Scientist: The target is a UPF0033 domain-containing protein from Thermosynechococcus: METLDLRGTPCPLNFVRTKLRLQQLPPQQPLEVWLDAGEPIEQVPDSLRMAGYEVLRIEPRQDYFALQVQRPA

The starting binder is a nanobody, numbered sequentially along its chain: QVQLVESGGGSVQAGGSLRLSCAASGKISRNFIVGWFRQAPGKEREGVAALRVGSGSTYYADSVKGRFTVSLDNAKNTVYLQMNSLKPEDTALYYCAARYEILTINLYPEDFDYWGQGTQVTVSA

Computed backbone of the complex, before any changes:
């Protein structure tokens, strides 16, 4: 699974970078994105859902969150 | 981190109703799934119902479909379990639990990370 590290990247740039990377992947190929707590994890998953992407899971890690997301079929 | 506190348990006769509350000390994230679980004496903890906070989608165990309803009050940071047409077999310690989003909801206790302490529901014949 491809990983994109966006810790330290503020909203909305973290959302934009996630979308750009997803556009380079085939449909239904998951991308794991690393996001900070706070605004990034609270807003980016919702923004991706609104843009039509599929949020597969969110996993808390020690000091960040791993978001798994993909383009729909 | 979130802390969960259940309330609303009590004793009721069969056919009666109760509403359980699960209040969160922190903000309930739109990325949470909140579940209700129960454990009867001598039995394993089992899933009852769940709600995706962000979408409002709900999921129910077959044994409670049509009788129990889960709902969310965002303003009060509280999830409710409305239990109607209660039966003696619904007697259990009821737990509220939370986890972050996953595409397919399974009502397995091991899949939930944050737990309340439980509230007792007793249904007499």
């Amino acid at each position: 699974m491809e990983t994109l590290d966006l810790r330290g990247t503020p909203c909305p740039l973290n959302f934009v970078r996630t979308k750009l990377r997803l556009q380079q992947l085939p449909p239904q190929q998951p991308l794991e994105v690393w996001l900070d707590a706070g605004e990034p994890i609270e807003q980016v998953p919702d923004s991706l859902r609104m843009a039509g992407y599929e949020v597969l899971r969110i996993e808390p890690r020690q000091d960040y969150f791993a978001l798994q997301v993909q383009r729909p079929a | 981190q979130v802390q969960l506190v259940e309330s609303g348990g009590g004793s009721v006769q069969a056919g009666g109703s109760l509403r359980l509350s699960c209040a969160a000390s922190g903000k309930i994230s739109r990325n949470f799934i909140v579940g209700w679980f129960r454990q009867a004496p001598g039995k394993e903890r089992e899933g009852v119902a769940a709600l995706r906070v962000g979408s409002g989608s709900t999921y129910y165990a077959d044994s409670v479909k049509g009788r129990f309803t889960v709902s969310l009050d965002n303003a009060k940071n509280t999830v409710y379990l409305q239990m109607n047409s209660l039966k003696p077999e619904d007697t259990a310690l009821y737990y509220c639990a939370a986890r972050y989003e996953i595409l397919t909801i399974n009502l397995y206790p091991e899949d939930f990370d944050y737990w309340g302490q439980g509230t007792q529901v007793t249904v007499s014949a």

Where do they meet?

Colleague: The site spans the target's helical residues I41, E42, P45, D46 and R49 and its strand residues V55, L56, R57, I58, P60 and F65. The binder's CDR1 faces the helical part, and CDR3 runs along a strand. All structures and effects here are computed, with no experimental confirmation. Each step is compared with the parent sequence, the best design so far.

Scientist: The binder's Y100, in CDR3, rests against the target's I58, P60 and F65. Is Y100N predicted to be stronger, weaker or unchanged?

Colleague: Much weaker, with no reliable placement on the target. Small, polar asparagine is probably a poor cover for that hydrophobic patch.

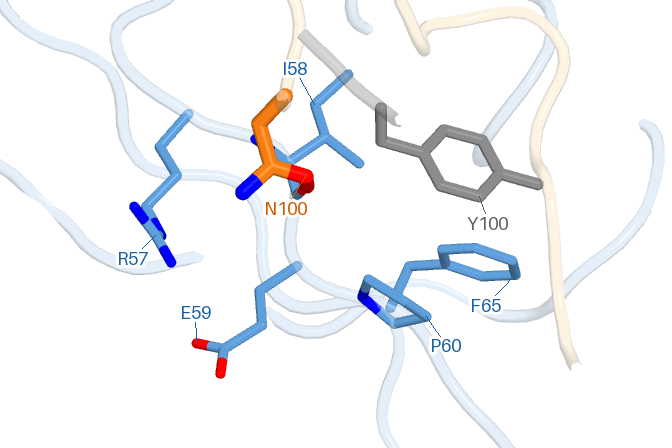
Y100N near the target's I58, P60 and F65, with the old side chain gray, the new one orange and target residues blue. In every panel, a dashed line is a polar contact in that particular model; some don't hold up in repeat predictions, and the text doesn't count them.

Scientist: Does Y100W, at the same patch, strengthen predicted binding?

Colleague: Yes. Tryptophan keeps those contacts and also reaches the target's I41, so its larger ring system likely buries more nonpolar surface. Y100W joins the parent sequence.

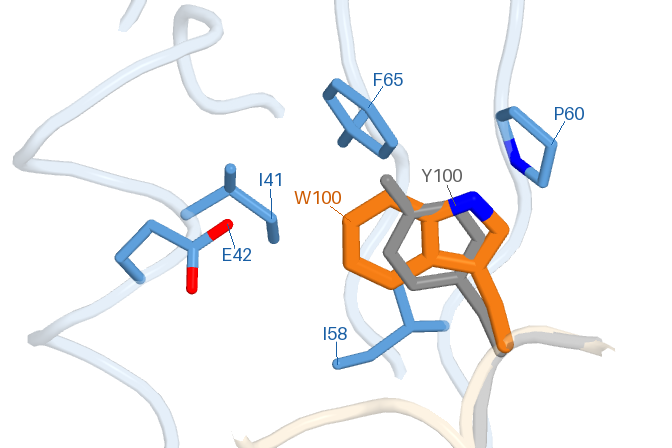
Y100W with the target's I41, I58, P60 and F65.

Scientist: The binder's E101 now forms a salt bridge with the target's R49, and meets I58 through packing and a backbone hydrogen bond. Is E101D modelled as tighter or looser?

Colleague: Far looser, and the pose becomes uncertain. Aspartate keeps the charge but is a carbon shorter, perhaps too short to reach R49 while the backbone stays paired.

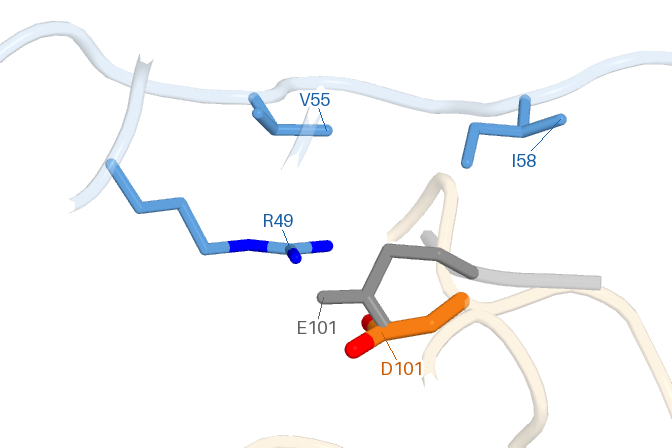
E101D laid onto the earlier design's pose, with the target's R49, V55 and I58.

Scientist: The binder's R99 sits near another positive charge, the target's R57. How does R99Q change predicted binding?

Colleague: It erodes binding. Glutamine makes no lasting contact with the target. Removing a like charge might be expected to help, so the contacts don't explain this.

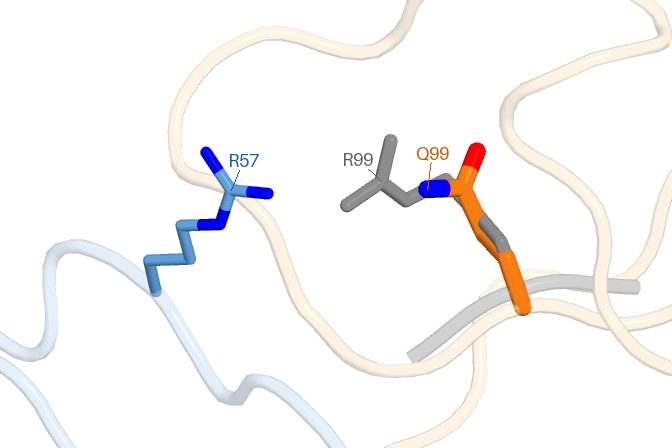
R99Q with the target's R57.

Scientist: R99K keeps the charge beside R57. Where does the prediction put it: stronger, weaker or no change?

Colleague: Much weaker, without a dependable pose. Charge alone is apparently not what arginine supplies. It may support the loop's shape, though that is a guess.

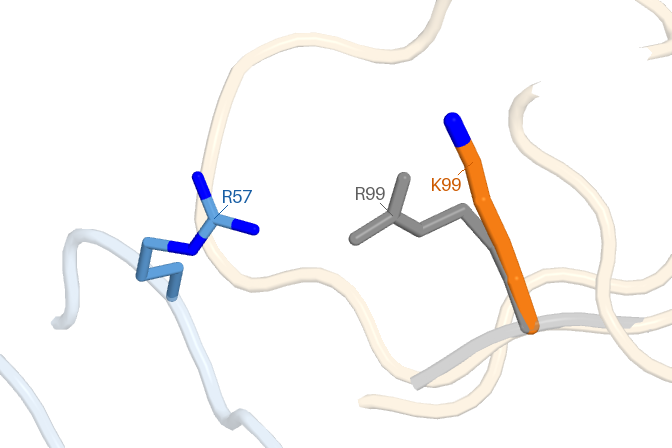
R99K laid onto the earlier design's pose, with the target's R57.

Scientist: Further along CDR3, I102 lies against the target's R57. Is I102Y expected to strengthen binding?

Colleague: No, predicted binding gets weaker. Tyrosine still touches R57, so no lost contact accounts for it. A bulky ring may fit there less comfortably than an aliphatic side chain.

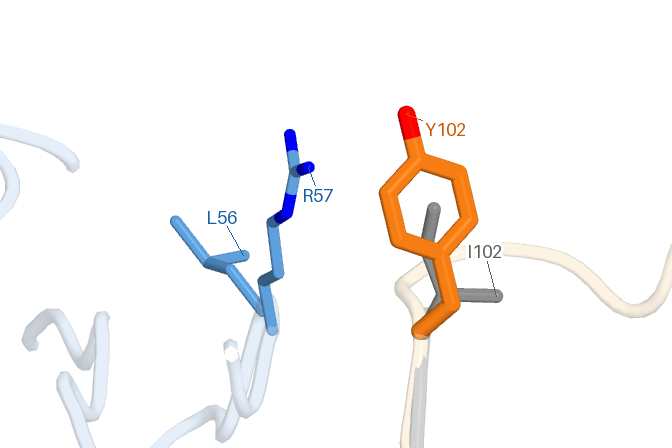
I102Y with the target's L56 and R57.

Scientist: In CDR1, N31 hydrogen-bonds to the target's R49 and the backbone of I41, and touches P45 and I58. Is N31L predicted to be tighter or looser?

Colleague: Much looser. Leucine keeps only the I58 contact, and the binder's S29 also loses its hydrogen bond to the target's E42. Leucine is close to asparagine in size, which suggests the polar amide matters.

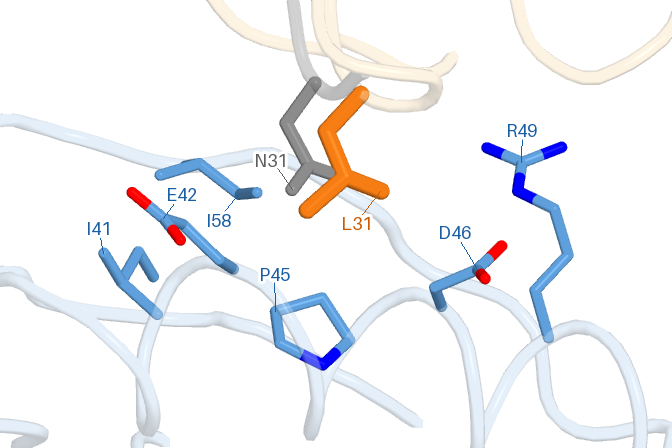
N31L with the target's I41, P45, R49 and I58.

Scientist: What does N31W, at that same spot, do to computed binding?

Colleague: It erodes it severely, and no convincing pose emerges. Tryptophan is probably too large for the space and cannot reproduce the amide's hydrogen bonds.

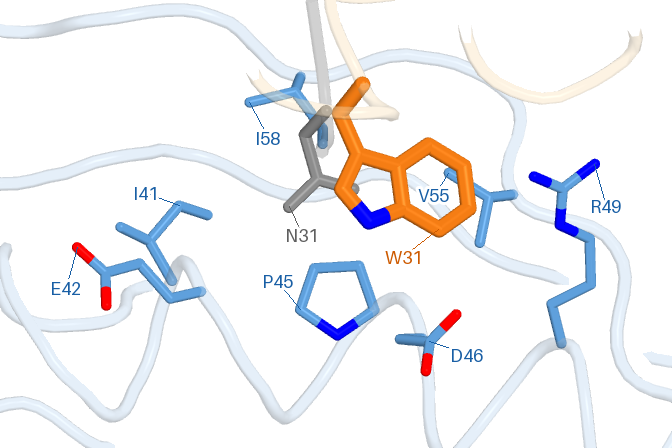
N31W with the target's I41, P45, R49 and I58.

Scientist: And N31Q there: stronger, weaker or unchanged in the prediction?

Colleague: Much stronger. Glutamine keeps the P45, I58 and R49 contacts, bonds to the target's backbone at E42 instead of I41, and adds a hydrogen bond to D46. The extra carbon seems to bring the amide within reach of more partners. N31Q enters the parent sequence.

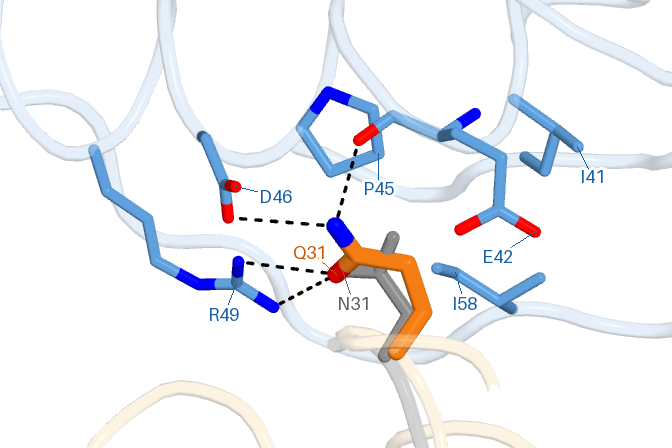
N31Q with the target's E42, P45, D46, R49 and I58.

Scientist: Nearby, the binder's S29 hydrogen-bonds to the target's E42. Does S29D strengthen modelled binding?

Colleague: No, it gets far weaker, and the binder's placement is unreliable. Aspartate would put a negative charge beside E42, so repulsion is a likely cause.

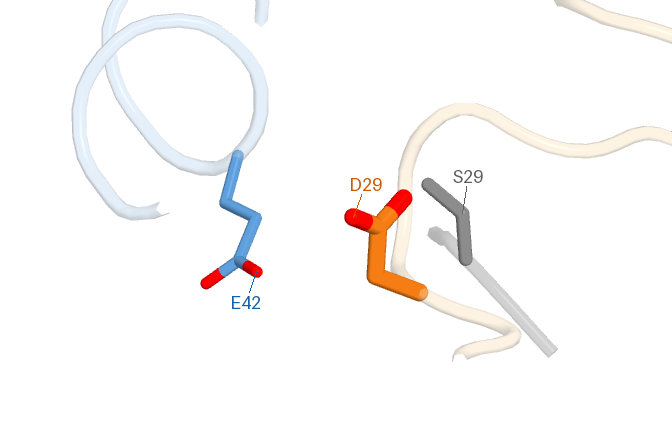
S29D with the target's E42.

Scientist: S29G removes the side chain facing E42. Is it expected to be tighter or looser?

Colleague: Looser. Glycine has no persistent contact with the target. The missing hydrogen bond could matter, but so could the flexibility glycine adds to the loop.

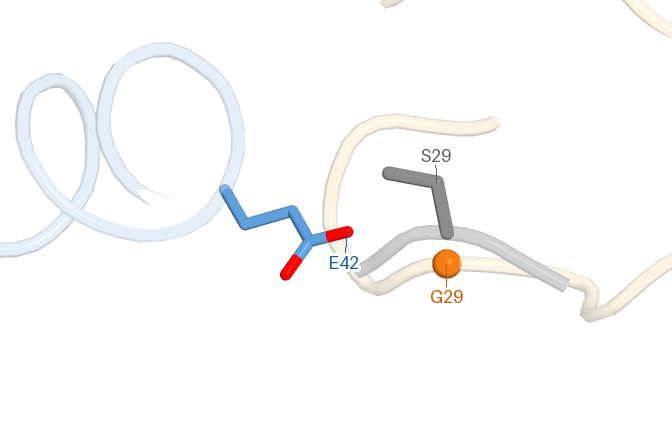
S29G with the target's E42.

Scientist: In this parent sequence, W100 covers the target's I58, P60 and F65. How does W100M affect predicted binding?

Colleague: It erodes it sharply. Methionine retains I58 and F65 but misses P60, and the binder's E101 loses its salt bridge to R49. Hydrophobicity alone seems insufficient. A broad, rigid ring may both cover the patch and steady its neighbour.

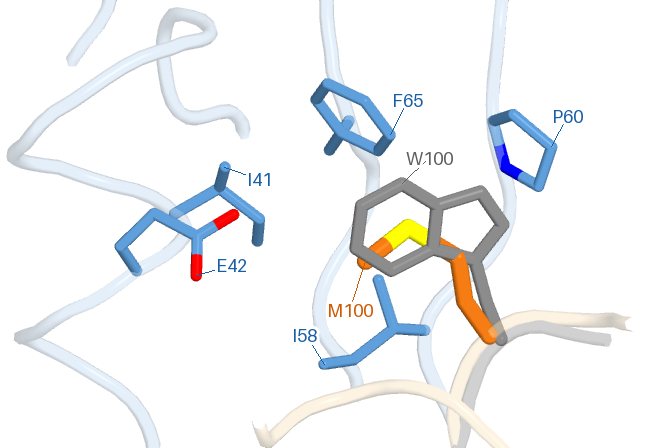
W100M with the target's I58, P60 and F65.

Scientist: R99 is still near the target's R57. With Q31 now present, is R99K predicted to be stronger, weaker or the same?

Colleague: Much weaker again. Lysine makes no consistent target contact, and the bridge from E101 to the target's R49 disappears. That fits the idea that arginine helps organise CDR3, without proving it.

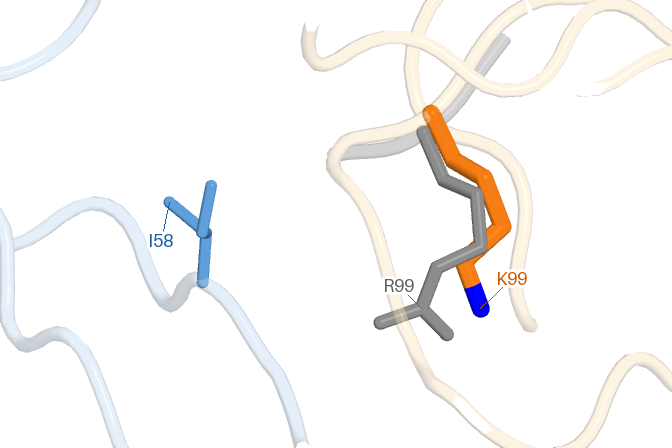
R99K with the target's I58.

Scientist: The binder's G54, in CDR2, has no regular contact with the target. Does G54W strengthen predicted binding?

Colleague: Yes. Tryptophan settles against the target's R49. An aromatic face suits arginine's flat, charged end, so this plausibly extends the interface through a cation–pi interaction. G54W is carried into the parent sequence.

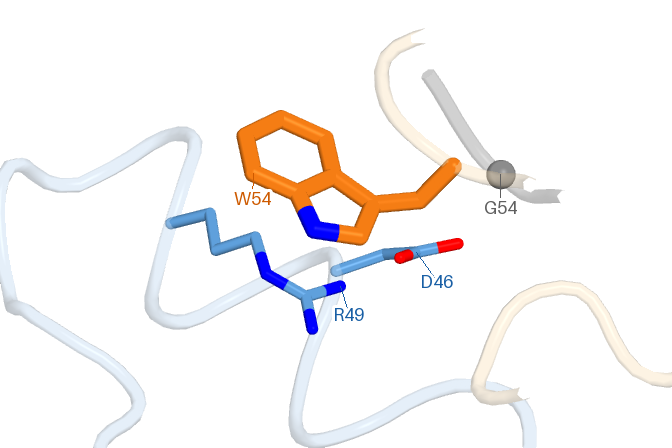
G54W with the target's D46 and R49.

Scientist: In CDR3, L103 touches the target's L56, and their backbones share a hydrogen bond. Is L103M modelled as tighter or looser?

Colleague: Neither; predicted affinity about matches the parent sequence, which keeps leucine. Methionine preserves both interactions and also touches the target's E54, to no evident benefit. The backbone pairing may matter more than which of these side chains is present.

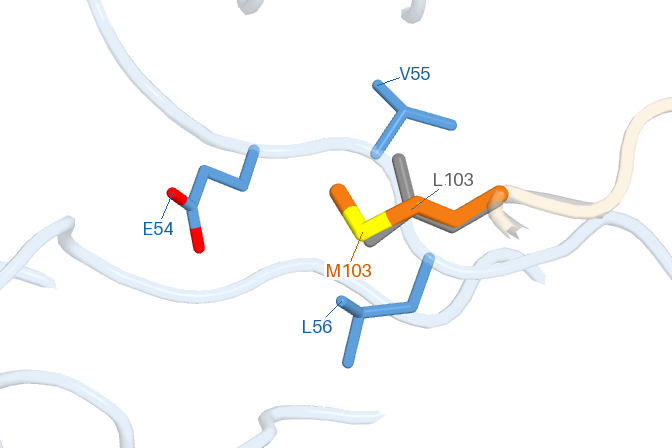
L103M with the target's E54, V55 and L56.

Scientist: E101 still bridges to the target's R49 and pairs with I58. What does E101Y do to expected binding?

Colleague: It erodes it greatly. The pose shifts, and tyrosine instead touches the target's I41, E42 and F65, with a hydrogen bond to E42. The binder's R99 and I102 both leave R57. The new contacts apparently cannot replace the salt bridge and strand pairing. Together with E101D, this suggests the position needs both charge and length.

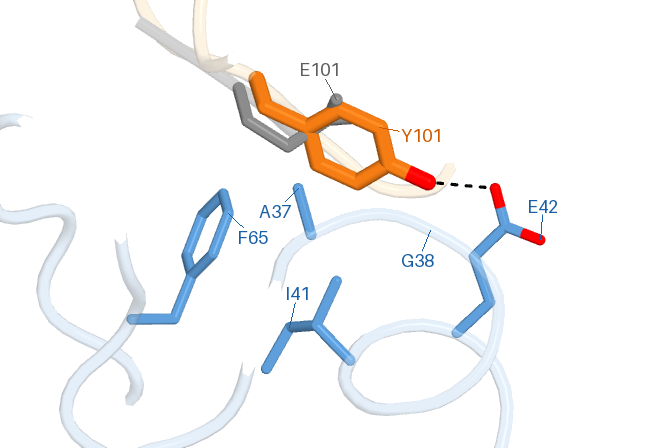
E101Y with the old binder laid onto the new pose, beside the target's I41, E42 and F65.

Scientist: I102 remains against the target's R57. Does the prediction class I102L as stronger, weaker or no change?

Colleague: Essentially no change, so isoleucine stays. Leucine makes the same contact. Given the tyrosine result, a medium-sized aliphatic residue seems to suit this spot, whichever way it branches.

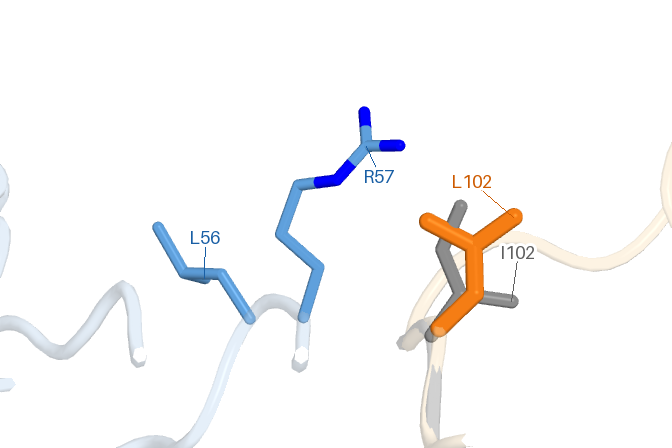
I102L with the target's L56 and R57.

Scientist: S29 still has its hydrogen bond to the target's E42. Does S29P strengthen computed binding?

Colleague: No, it stays about the same, and serine is kept. Proline makes no stable target contact, while the binder's R30 gains packing against the target's D46. The serine's bond therefore looks dispensable. Proline may compensate by stiffening the loop, which glycine cannot do.

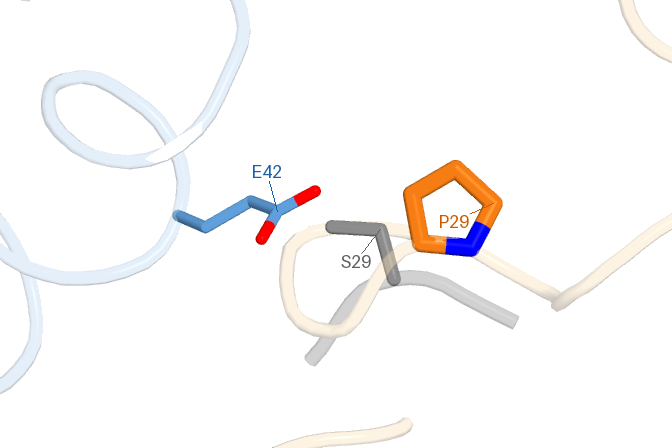
S29P with the target's E42.

Scientist: Which design comes out best overall?

Colleague: The one carrying the mutations N31Q, G54W and Y100W: QVQLVESGGGSVQAGGSLRLSCAASGKISRQFIVGWFRQAPGKEREGVAALRVWSGSTYYADSVKGRFTVSLDNAKNTVYLQMNSLKPEDTALYYCAARWEILTINLYPEDFDYWGQGTQVTVSA

It is predicted to bind far better than the starting nanobody, and its interface is modelled with confidence. N31Q gives the largest single gain.

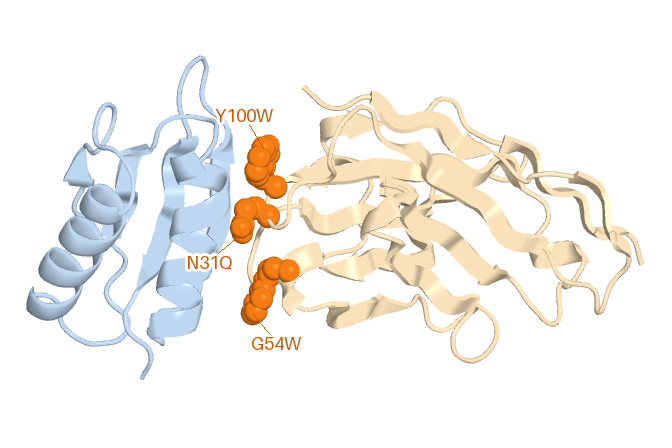
The whole final complex, with the target pale blue, the binder pale orange and side chains that differ from the start as orange spheres.

Scientist: So what does this target want from a binder?

Colleague: The predictions favor a large aromatic at binder position 100, with tryptophan the best tried, over the target's I41, I58, P60 and F65. They favor glutamine at 31, hydrogen-bonding to D46, R49 and the E42 backbone, and glutamate at 101, reaching R49. Tryptophan at binder position 54 adds packing on that same arginine.

Along the strand, the favored design pairs the backbones of binder residues 101 and 103 with the target's I58 and L56. Isoleucine or leucine suits 102, and leucine or methionine suits 103. Arginine is preferred at 99 despite the nearby like charge, and serine or proline works at 29. R30 forms a salt bridge with the target's D46, though no mutation tests it.

The predictions argue against hydrophobic replacements at 31, non-aromatic ones at 100, a shorter acid or a ring at 101, tyrosine at 102, and aspartate or glycine at 29. Even conservative swaps need care here, since both E101D and R99K bring large predicted losses.